The target was the molybdopterin synthase sulfur carrier subunit from Actinomycetota, with the sequence: MPSVTVRIPAVLAQVGDGRTAIPVEAGTVGGALEALFAVLPQLRVHVFDESGGIRPHVALFHEGRTVRGVAGLAGPVAHGDVVTVLQAVSGG

The starting design was a 92-residue minibinder: SVFEMYEKIKNPEGLYKYIKDEELVKEIERFIIALEKEEGVPGSLVKMLFNYLKAIQKAYRAGNEFNMNALMEDFIMLLEPVFKRIRRELNQ

Predicted starting complex, target first:
């Protein structure tokens, strides 16, 4: 299994264990997120809705590319890849 | 260039020097505009960057140091995939 780093925003890190960079092993982008949730299950509700879809305010990136929909989550990852989870914020 | 500004603000200490000075924040705004106009960064990412900047300014003005620092870290984190995208296109 490829070793990848999942980067999460500071506010989610506080819900978890304080880390903003979590190493996991996974073969796909979605697999990396599931591996994260296996370690820090309290994070799942902040990334996925009840149907398993990515919440509308959540932005996912894999190696600089936006991850969209089921096809994006099925995308393969390589050793040393970074998957980034961020949340849209209100500017005001 | 956008790379010059990125080097100045890619860590929290550097970004804070800009955040604390209302005139220097305008330089960050011009930088974000340049990401779209000069580097072709998608408008959705540019909007996220602006929203983060405004949220940081709001937290700074309110004296909410914890929230300001968290938002600053997330702003910097969002720049990572943005610049990975820019560098990939330069290598084409």
């Amino acid at each position: 299994m490829p070793s990848v780093t999942v980067r999460i925003p500071a506010v989610l890190a506080q819900v978890g264990d304080g880390r903003t960079a979590i190493p996991v092993e996974a073969g796909t982008v979605g697999g990396a997120l599931e591996a994260l949730f296996a370690v820090l299950p309290q994070l799942r509700v902040h990334v996925f809705d009840e149907s398993g879809g990515i919440r509308p305010h959540v932005a996912l990136f894999h190696e600089g590319r936006t991850v969209r929909g089921v096809a994006g989550l099925a995308g393969p990852v390589a050793h040393g890849d970074v998957v980034t989870v961020l949340q849209a914020v209100s500017g005001g | 260039s956008v790379f010059e500004m990125y080097e100045k603000i890619k860590n929290p200490e550097g970004l804070y020097k800009y955040i604390k000075d209302e005139e220097l924040v305008k330089e960050i705004e011009r930088f974000i505009i340049a990401l779209e106009k000069e580097e072709g960064v998608p408008g959705s990412l540019v909007k996220m960057l602006f929203n983060y900047l405004k949220a940081i300014q709001k937290a700074y003005r309110a004296g909410n140091e914890f929230n300001m620092n968290a938002l600053m870290e997330d702003f910097i984190m969002l720049l990572e995939p943005v610049f990975k995208r820019i560098r990939r296109e330069l290598n084409q």

The site on the target comprised a strand surface (including R7, A59, F61, T84 and L86), a short helical patch (A10, V11, Q14), the I8–P9 and E63–T66 loops, and the C-terminal tail, A88–G92. The binder met it with helices 4 and 5. All structures and outcomes were computed, and none was measured by experiment. Below, residues belong to the binder unless labelled as the target's.

Round 1 changed L to V at position 45, A to Q at 55 and L to F at 78. In simulations, the variant bound far less favorably than the starting design. No reliable pose emerged. Both leucines had rested on target F61, and A55 lay beside the target's tail, so the mutations may have upset the fit at either patch.

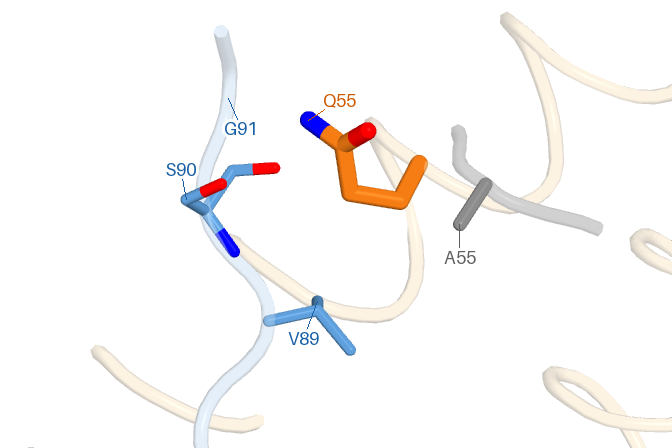
A to Q at position 55 beside target V89, S90 and G91, with the old side chain gray, the new one orange and target residues blue. The close-ups each come from a single predicted structure, whose polar contacts are dashed; the text goes by what most predictions agree on, which may be fewer bonds.

Round 2 grafted P to L at position 12, E to D at 73 and L to M at 78 onto the starting design, and improved its predicted grip. This variant became the current lead. M78 kept target L86 but left target F61, while positions 12 and 73 made no steady contact before or after. Elsewhere, P42 and S44 engaged the target's G64–T66 stretch. Flexible methionine may have let the helices settle differently, but its effect was not isolated.

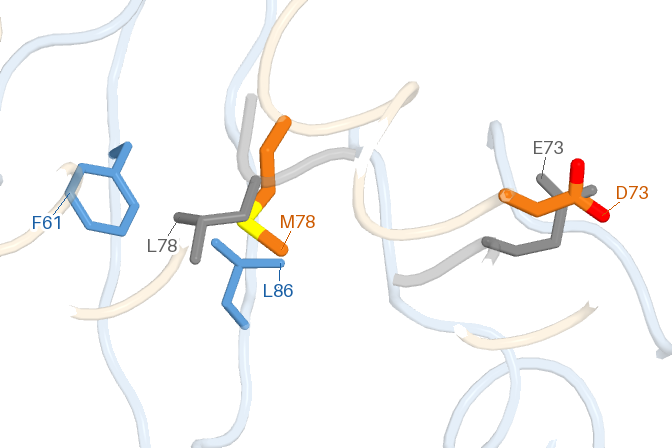
L to M at position 78 and E to D at 73, with target F61 and L86.

Round 3 introduced E to D at position 80 and R to Y at 85, and the modelled complex appeared far less stable than the current lead. It could not be placed with confidence. E80 had formed a salt bridge with target R7, and R85 had hydrogen-bonded to the backbone of target E63. A shorter acid or a rigid ring could have disturbed these polar contacts.

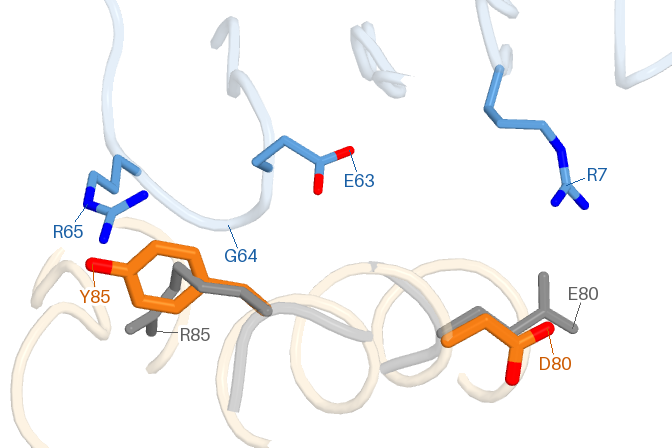
R to Y at position 85 and E to D at 80, overlaid on the earlier pose with target R7, E63, G64 and R65.

Round 4 changed L to F at position 45, Y to F at 52 and E to L at 89. Simulated binding was far less favorable than for the current lead, and the pose was uncertain. The mutations enlarged the side chain against target F61, removed the hydroxyl from a tyrosine that had bonded to the backbone of target Q87, and removed the acid paired with target R65. Any of these could have contributed.

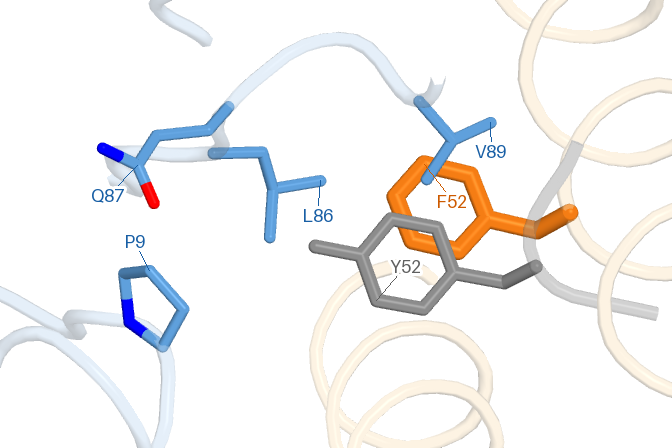
Y to F at position 52, with target P9, L86, Q87 and V89.

In round 5, adding N to L at position 51 and R to Y at 88 greatly loosened the predicted grip. N51 had hydrogen-bonded to the backbone of target V89, which a leucine side chain cannot do, and L51 only grazed the tail. Y88 gave up the salt bridge with target E63 and found no steady replacement. Losing polar contacts at both ends of the site probably explained the result.

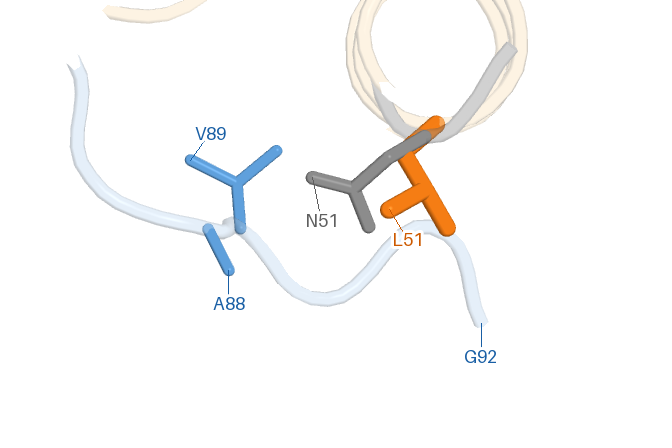
N to L at position 51, with target A88, V89 and G92.

Round 6 introduced L to F at position 71 and M to S at 77, and the computed complex appeared less stable than the current lead. F71 added target G91 to the existing contact with target V89, but S77 retained only target R7 and lost target I8. Serine probably covered too little of this surface to replace methionine.

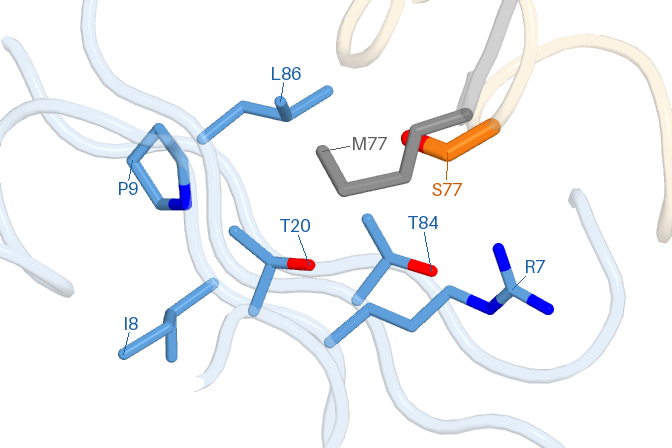
M to S at position 77, with target R7, I8, P9, T84 and L86.

Round 7 changed only A to N at position 70. In simulations, the variant bound far less favorably than the current lead. N70 packed against target A10, which alanine had only brushed, while N51 and K54 lost packing against the target's tail. The larger side chain may have displaced the binder in this background, although the contacts did not clearly account for so large a drop.

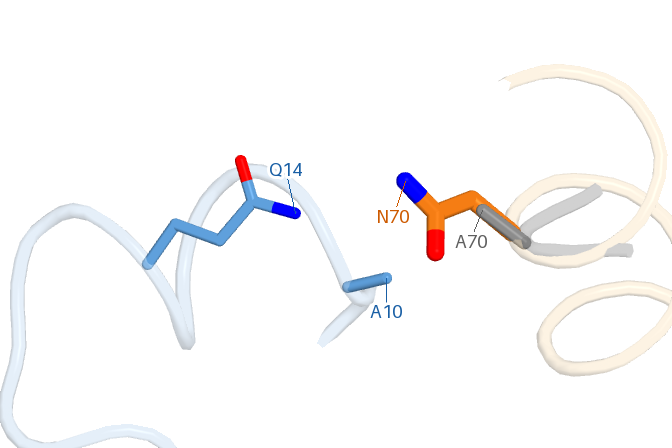
A to N at position 70, with target A10 and Q14.

In round 8, grafting P to V at position 81 onto the current lead improved its predicted grip, and the mutation was carried forward. Proline had lain against target E63 and V82, whereas valine packed on target F61, G64 and T84. M48 regained target A59, and N51 and K54 reached target G91, although P42 and S44 lost their loop contacts. Valine likely suited the nonpolar surface around target F61, and it restored a backbone NH within helix 5.

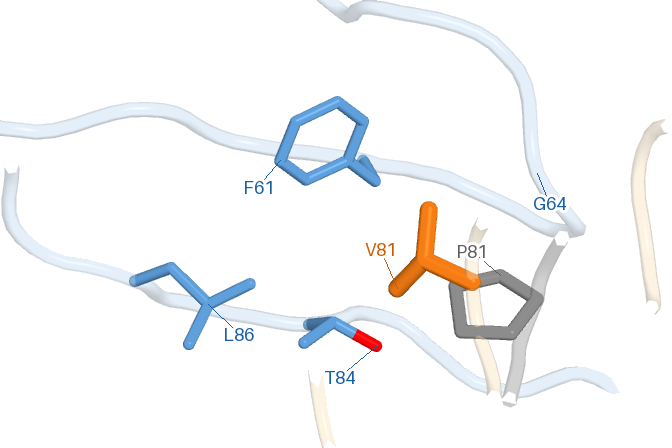
P to V at position 81, with the old binder overlaid on the new pose beside target F61, G64, T84 and L86.

Round 9 introduced V to A at position 81, K to R at 84 and R to Q at 88, and the modelled complex appeared far less stable than the current lead. R84 kept the salt bridge with target E63 and added a bond to the backbone of target G80, while Q88 hydrogen-bonded to target E63. A81, however, no longer reached target F61. The new polar contacts apparently could not offset the lost packing.

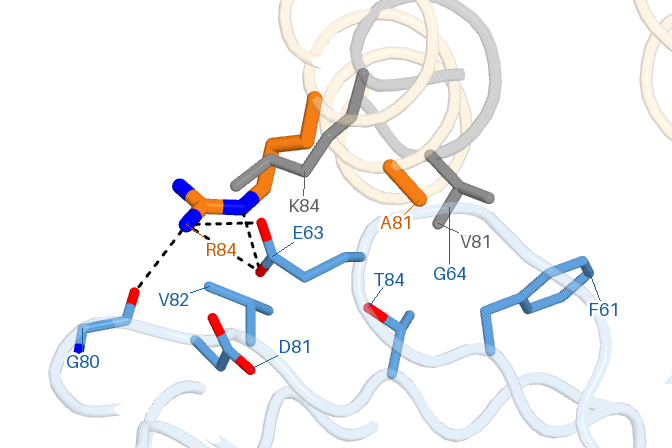
K to R at position 84 and V to A at 81, with target F61, E63, G64, G80, V82 and T84.

Round 10 changed V to I at position 2 and Y to A at 6. Simulated binding was about as favorable as for the current lead, which was retained. Both positions lay in helix 1 and had no steady contact with the target before or after, consistent with the lack of effect.

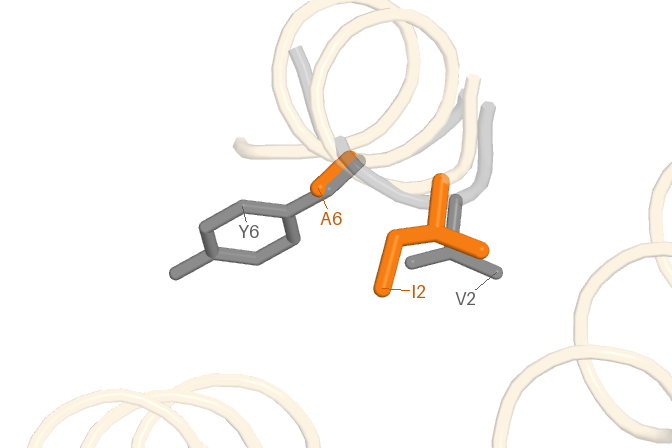
V to I at position 2 and Y to A at 6, with no target residue near enough to show.

In round 11, adding N to K at position 51 and Y to H at 52 loosened the predicted grip. Both new residues still touched target V89, but K51 lost target G91 and H52 lacked the hydrogen bond to the backbone of target Q87. Histidine was probably too short to stand in for tyrosine.

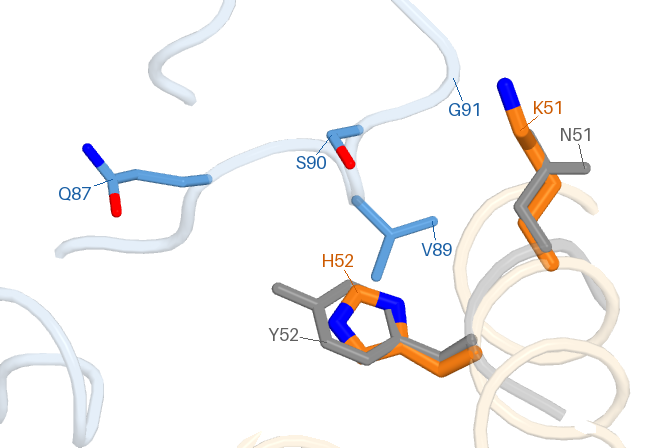
N to K at position 51 and Y to H at 52, with target Q87, V89, S90 and G91.

Round 12 introduced L to H at position 45 and A to N at 70, and the computed complex appeared more stable than the current lead. Both mutations were kept. H45 preserved the packing on target F61 and added a hydrogen bond to the backbone of target G64, while M48 and M78 also closed onto target F61. N70 only skimmed target A10. Given round 7, histidine was the likelier source of the gain, offering both a ring and a polar group, though the background had also changed.

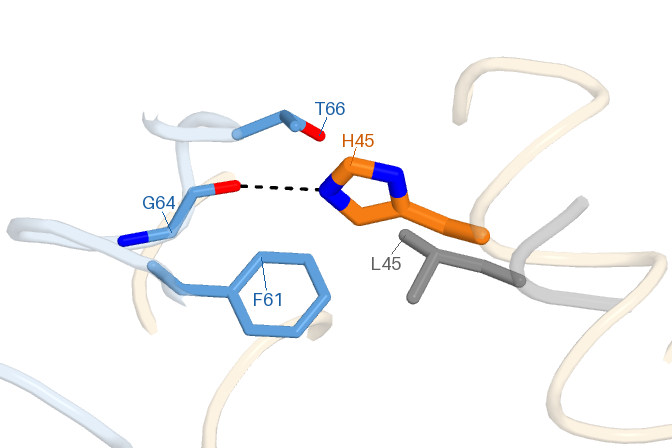
L to H at position 45, with target F61, G64 and T66.

Round 13 changed E to D at position 80, R to V at 88 and E to N at 89. In simulations, the variant bound about as favorably as the current lead and was not adopted. D80 maintained the salt bridge with target R7, suggesting that the shorter acid alone did not explain round 3. V88 and N89 gave up salt bridges with target E63 and R65, so these peripheral pairs seemed dispensable here.

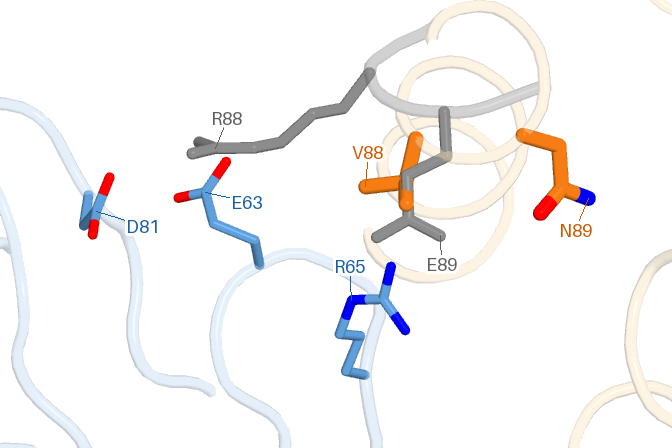
R to V at position 88 and E to N at 89, with target E63, R65 and D81.

In round 14, grafting D to S at position 74 and R to N at 85 onto the current lead improved its predicted grip, and the variant replaced it. S74 made only glancing contact with target L86, where aspartate had packed. N85 gained a hydrogen bond to the backbone of target G64, and D73 and R88 formed bonds to the backbones of target A10 and E63. Removing charges beside nonpolar target L86 and positive target R65 may both have helped.

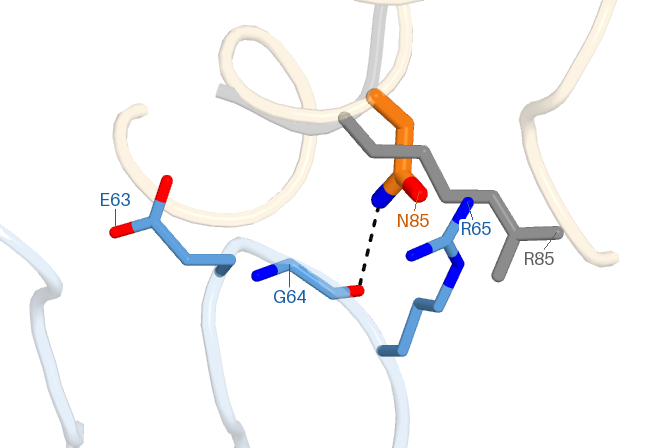
R to N at position 85, with target E63, G64 and R65.

Round 15 introduced Y to Q at position 52 and D to S at 73, and the modelled complex appeared far less stable than the current lead. The hydrogen bonds to the backbones of target Q87 and A10 both disappeared, and M48 and N51 lost packing. Glutamine probably lacked the reach and flat surface of tyrosine, and serine the reach and charge of aspartate.

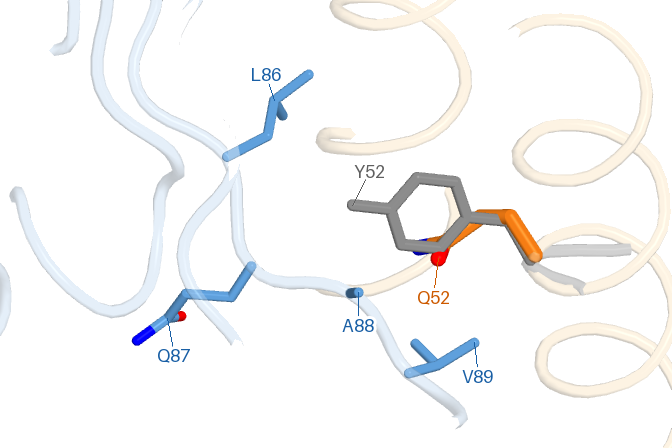
Y to Q at position 52, with target L86, Q87, A88 and V89.

Round 16 changed M to R at position 78, E to Y at 80 and R to E at 88. Simulated binding was far less favorable than for the current lead, with no dependable pose. Plausible causes were a charge forced against target F61 and L86, loss of the acid facing target R7, and a new acid near target E63.

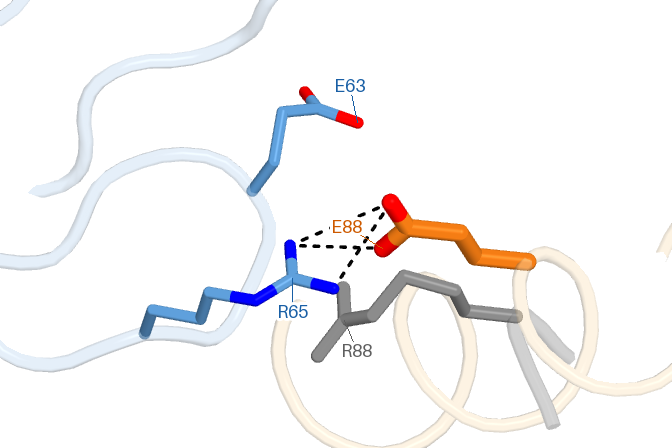
R to E at position 88, with target E63 and R65.

In round 17, adding V to W at position 81 and R to N at 88 greatly loosened the predicted grip. W81 still touched target F61 and bonded to the backbone of target E63, but it lost target T84, and N88 made no steady contact. H45 lost its bond to target G64, and M48 left target F61, suggesting that tryptophan crowded its neighbors.

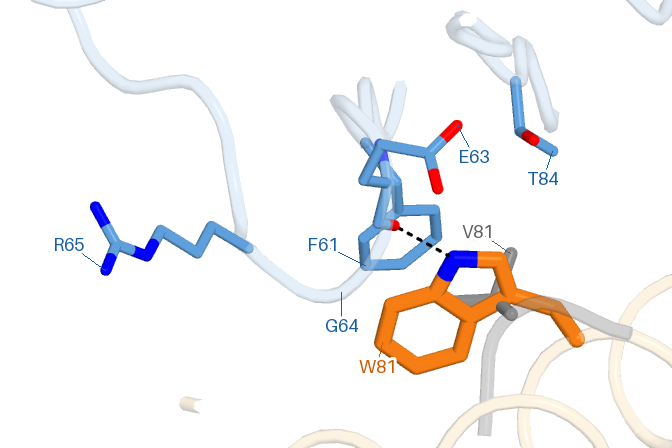
V to W at position 81, with target F61, E63, G64, R65 and T84.

Round 18 introduced N to G at position 70 and R to Q at 88, and the computed complex appeared less stable than the current lead. Q88 hydrogen-bonded to target E63 but lost the contact with target R65. G70 hardly met the target's helical patch, and D73 lost packing on target A10. Glycine may also have weakened helix 5.

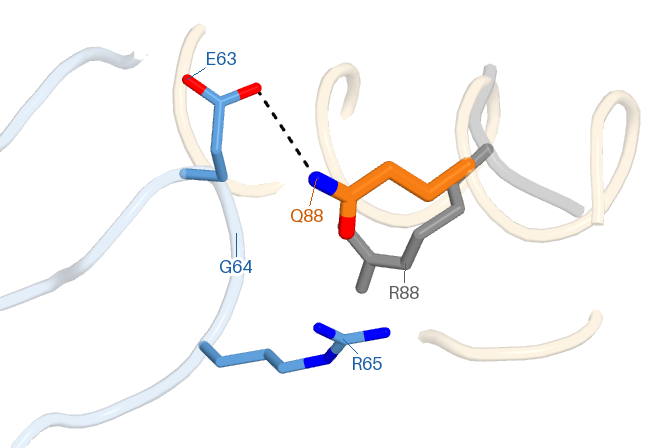
R to Q at position 88, with target E63, G64 and R65.

The best design was that of round 14, which combined the mutations from rounds 2, 8, 12 and 14. It was predicted to bind far better than the starting design, with a confidently modelled interface. Its sequence was: SVFEMYEKIKNLEGLYKYIKDEELVKEIERFIIALEKEEGVPGSHVKMLFNYLKAIQKAYRAGNEFNMNNLMDSFIMMLEVVFKNIRRELNQ

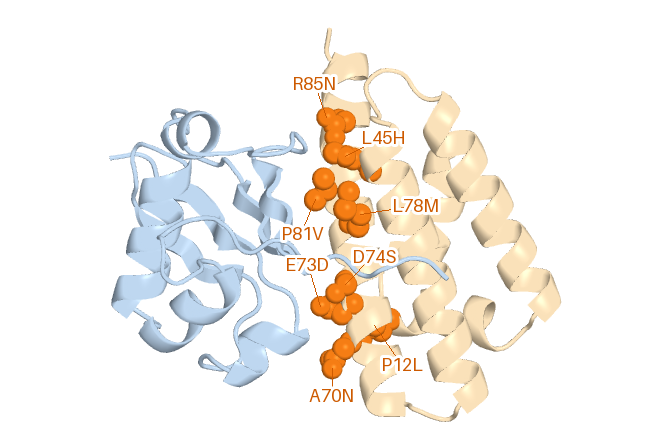
The final complex, with the target pale blue, the binder pale orange and side chains that differ from the start as orange spheres.

Overall, the predictions favored medium-sized nonpolar side chains over the target's strands: M48, M78 and V81 around target F61, and M77 against target R7–P9 and L86. Around this core, they favored hydrogen bonds to exposed target backbone, from H45 and N85 to target G64, N51 to target V89, Y52 to target Q87 and D73 to target A10. An acid at position 80 faced target R7, and K84 paired with target E63, whereas the salt bridges at positions 88 and 89 appeared less important.

The predictions disfavored variants with a much smaller or larger residue at position 81, a small one at 77, a charge or aromatic ring at 78, or any tested replacement of N51 or Y52. Most of these preferences were inferred from combined mutations, and valine at position 81 was the only gain shown in isolation.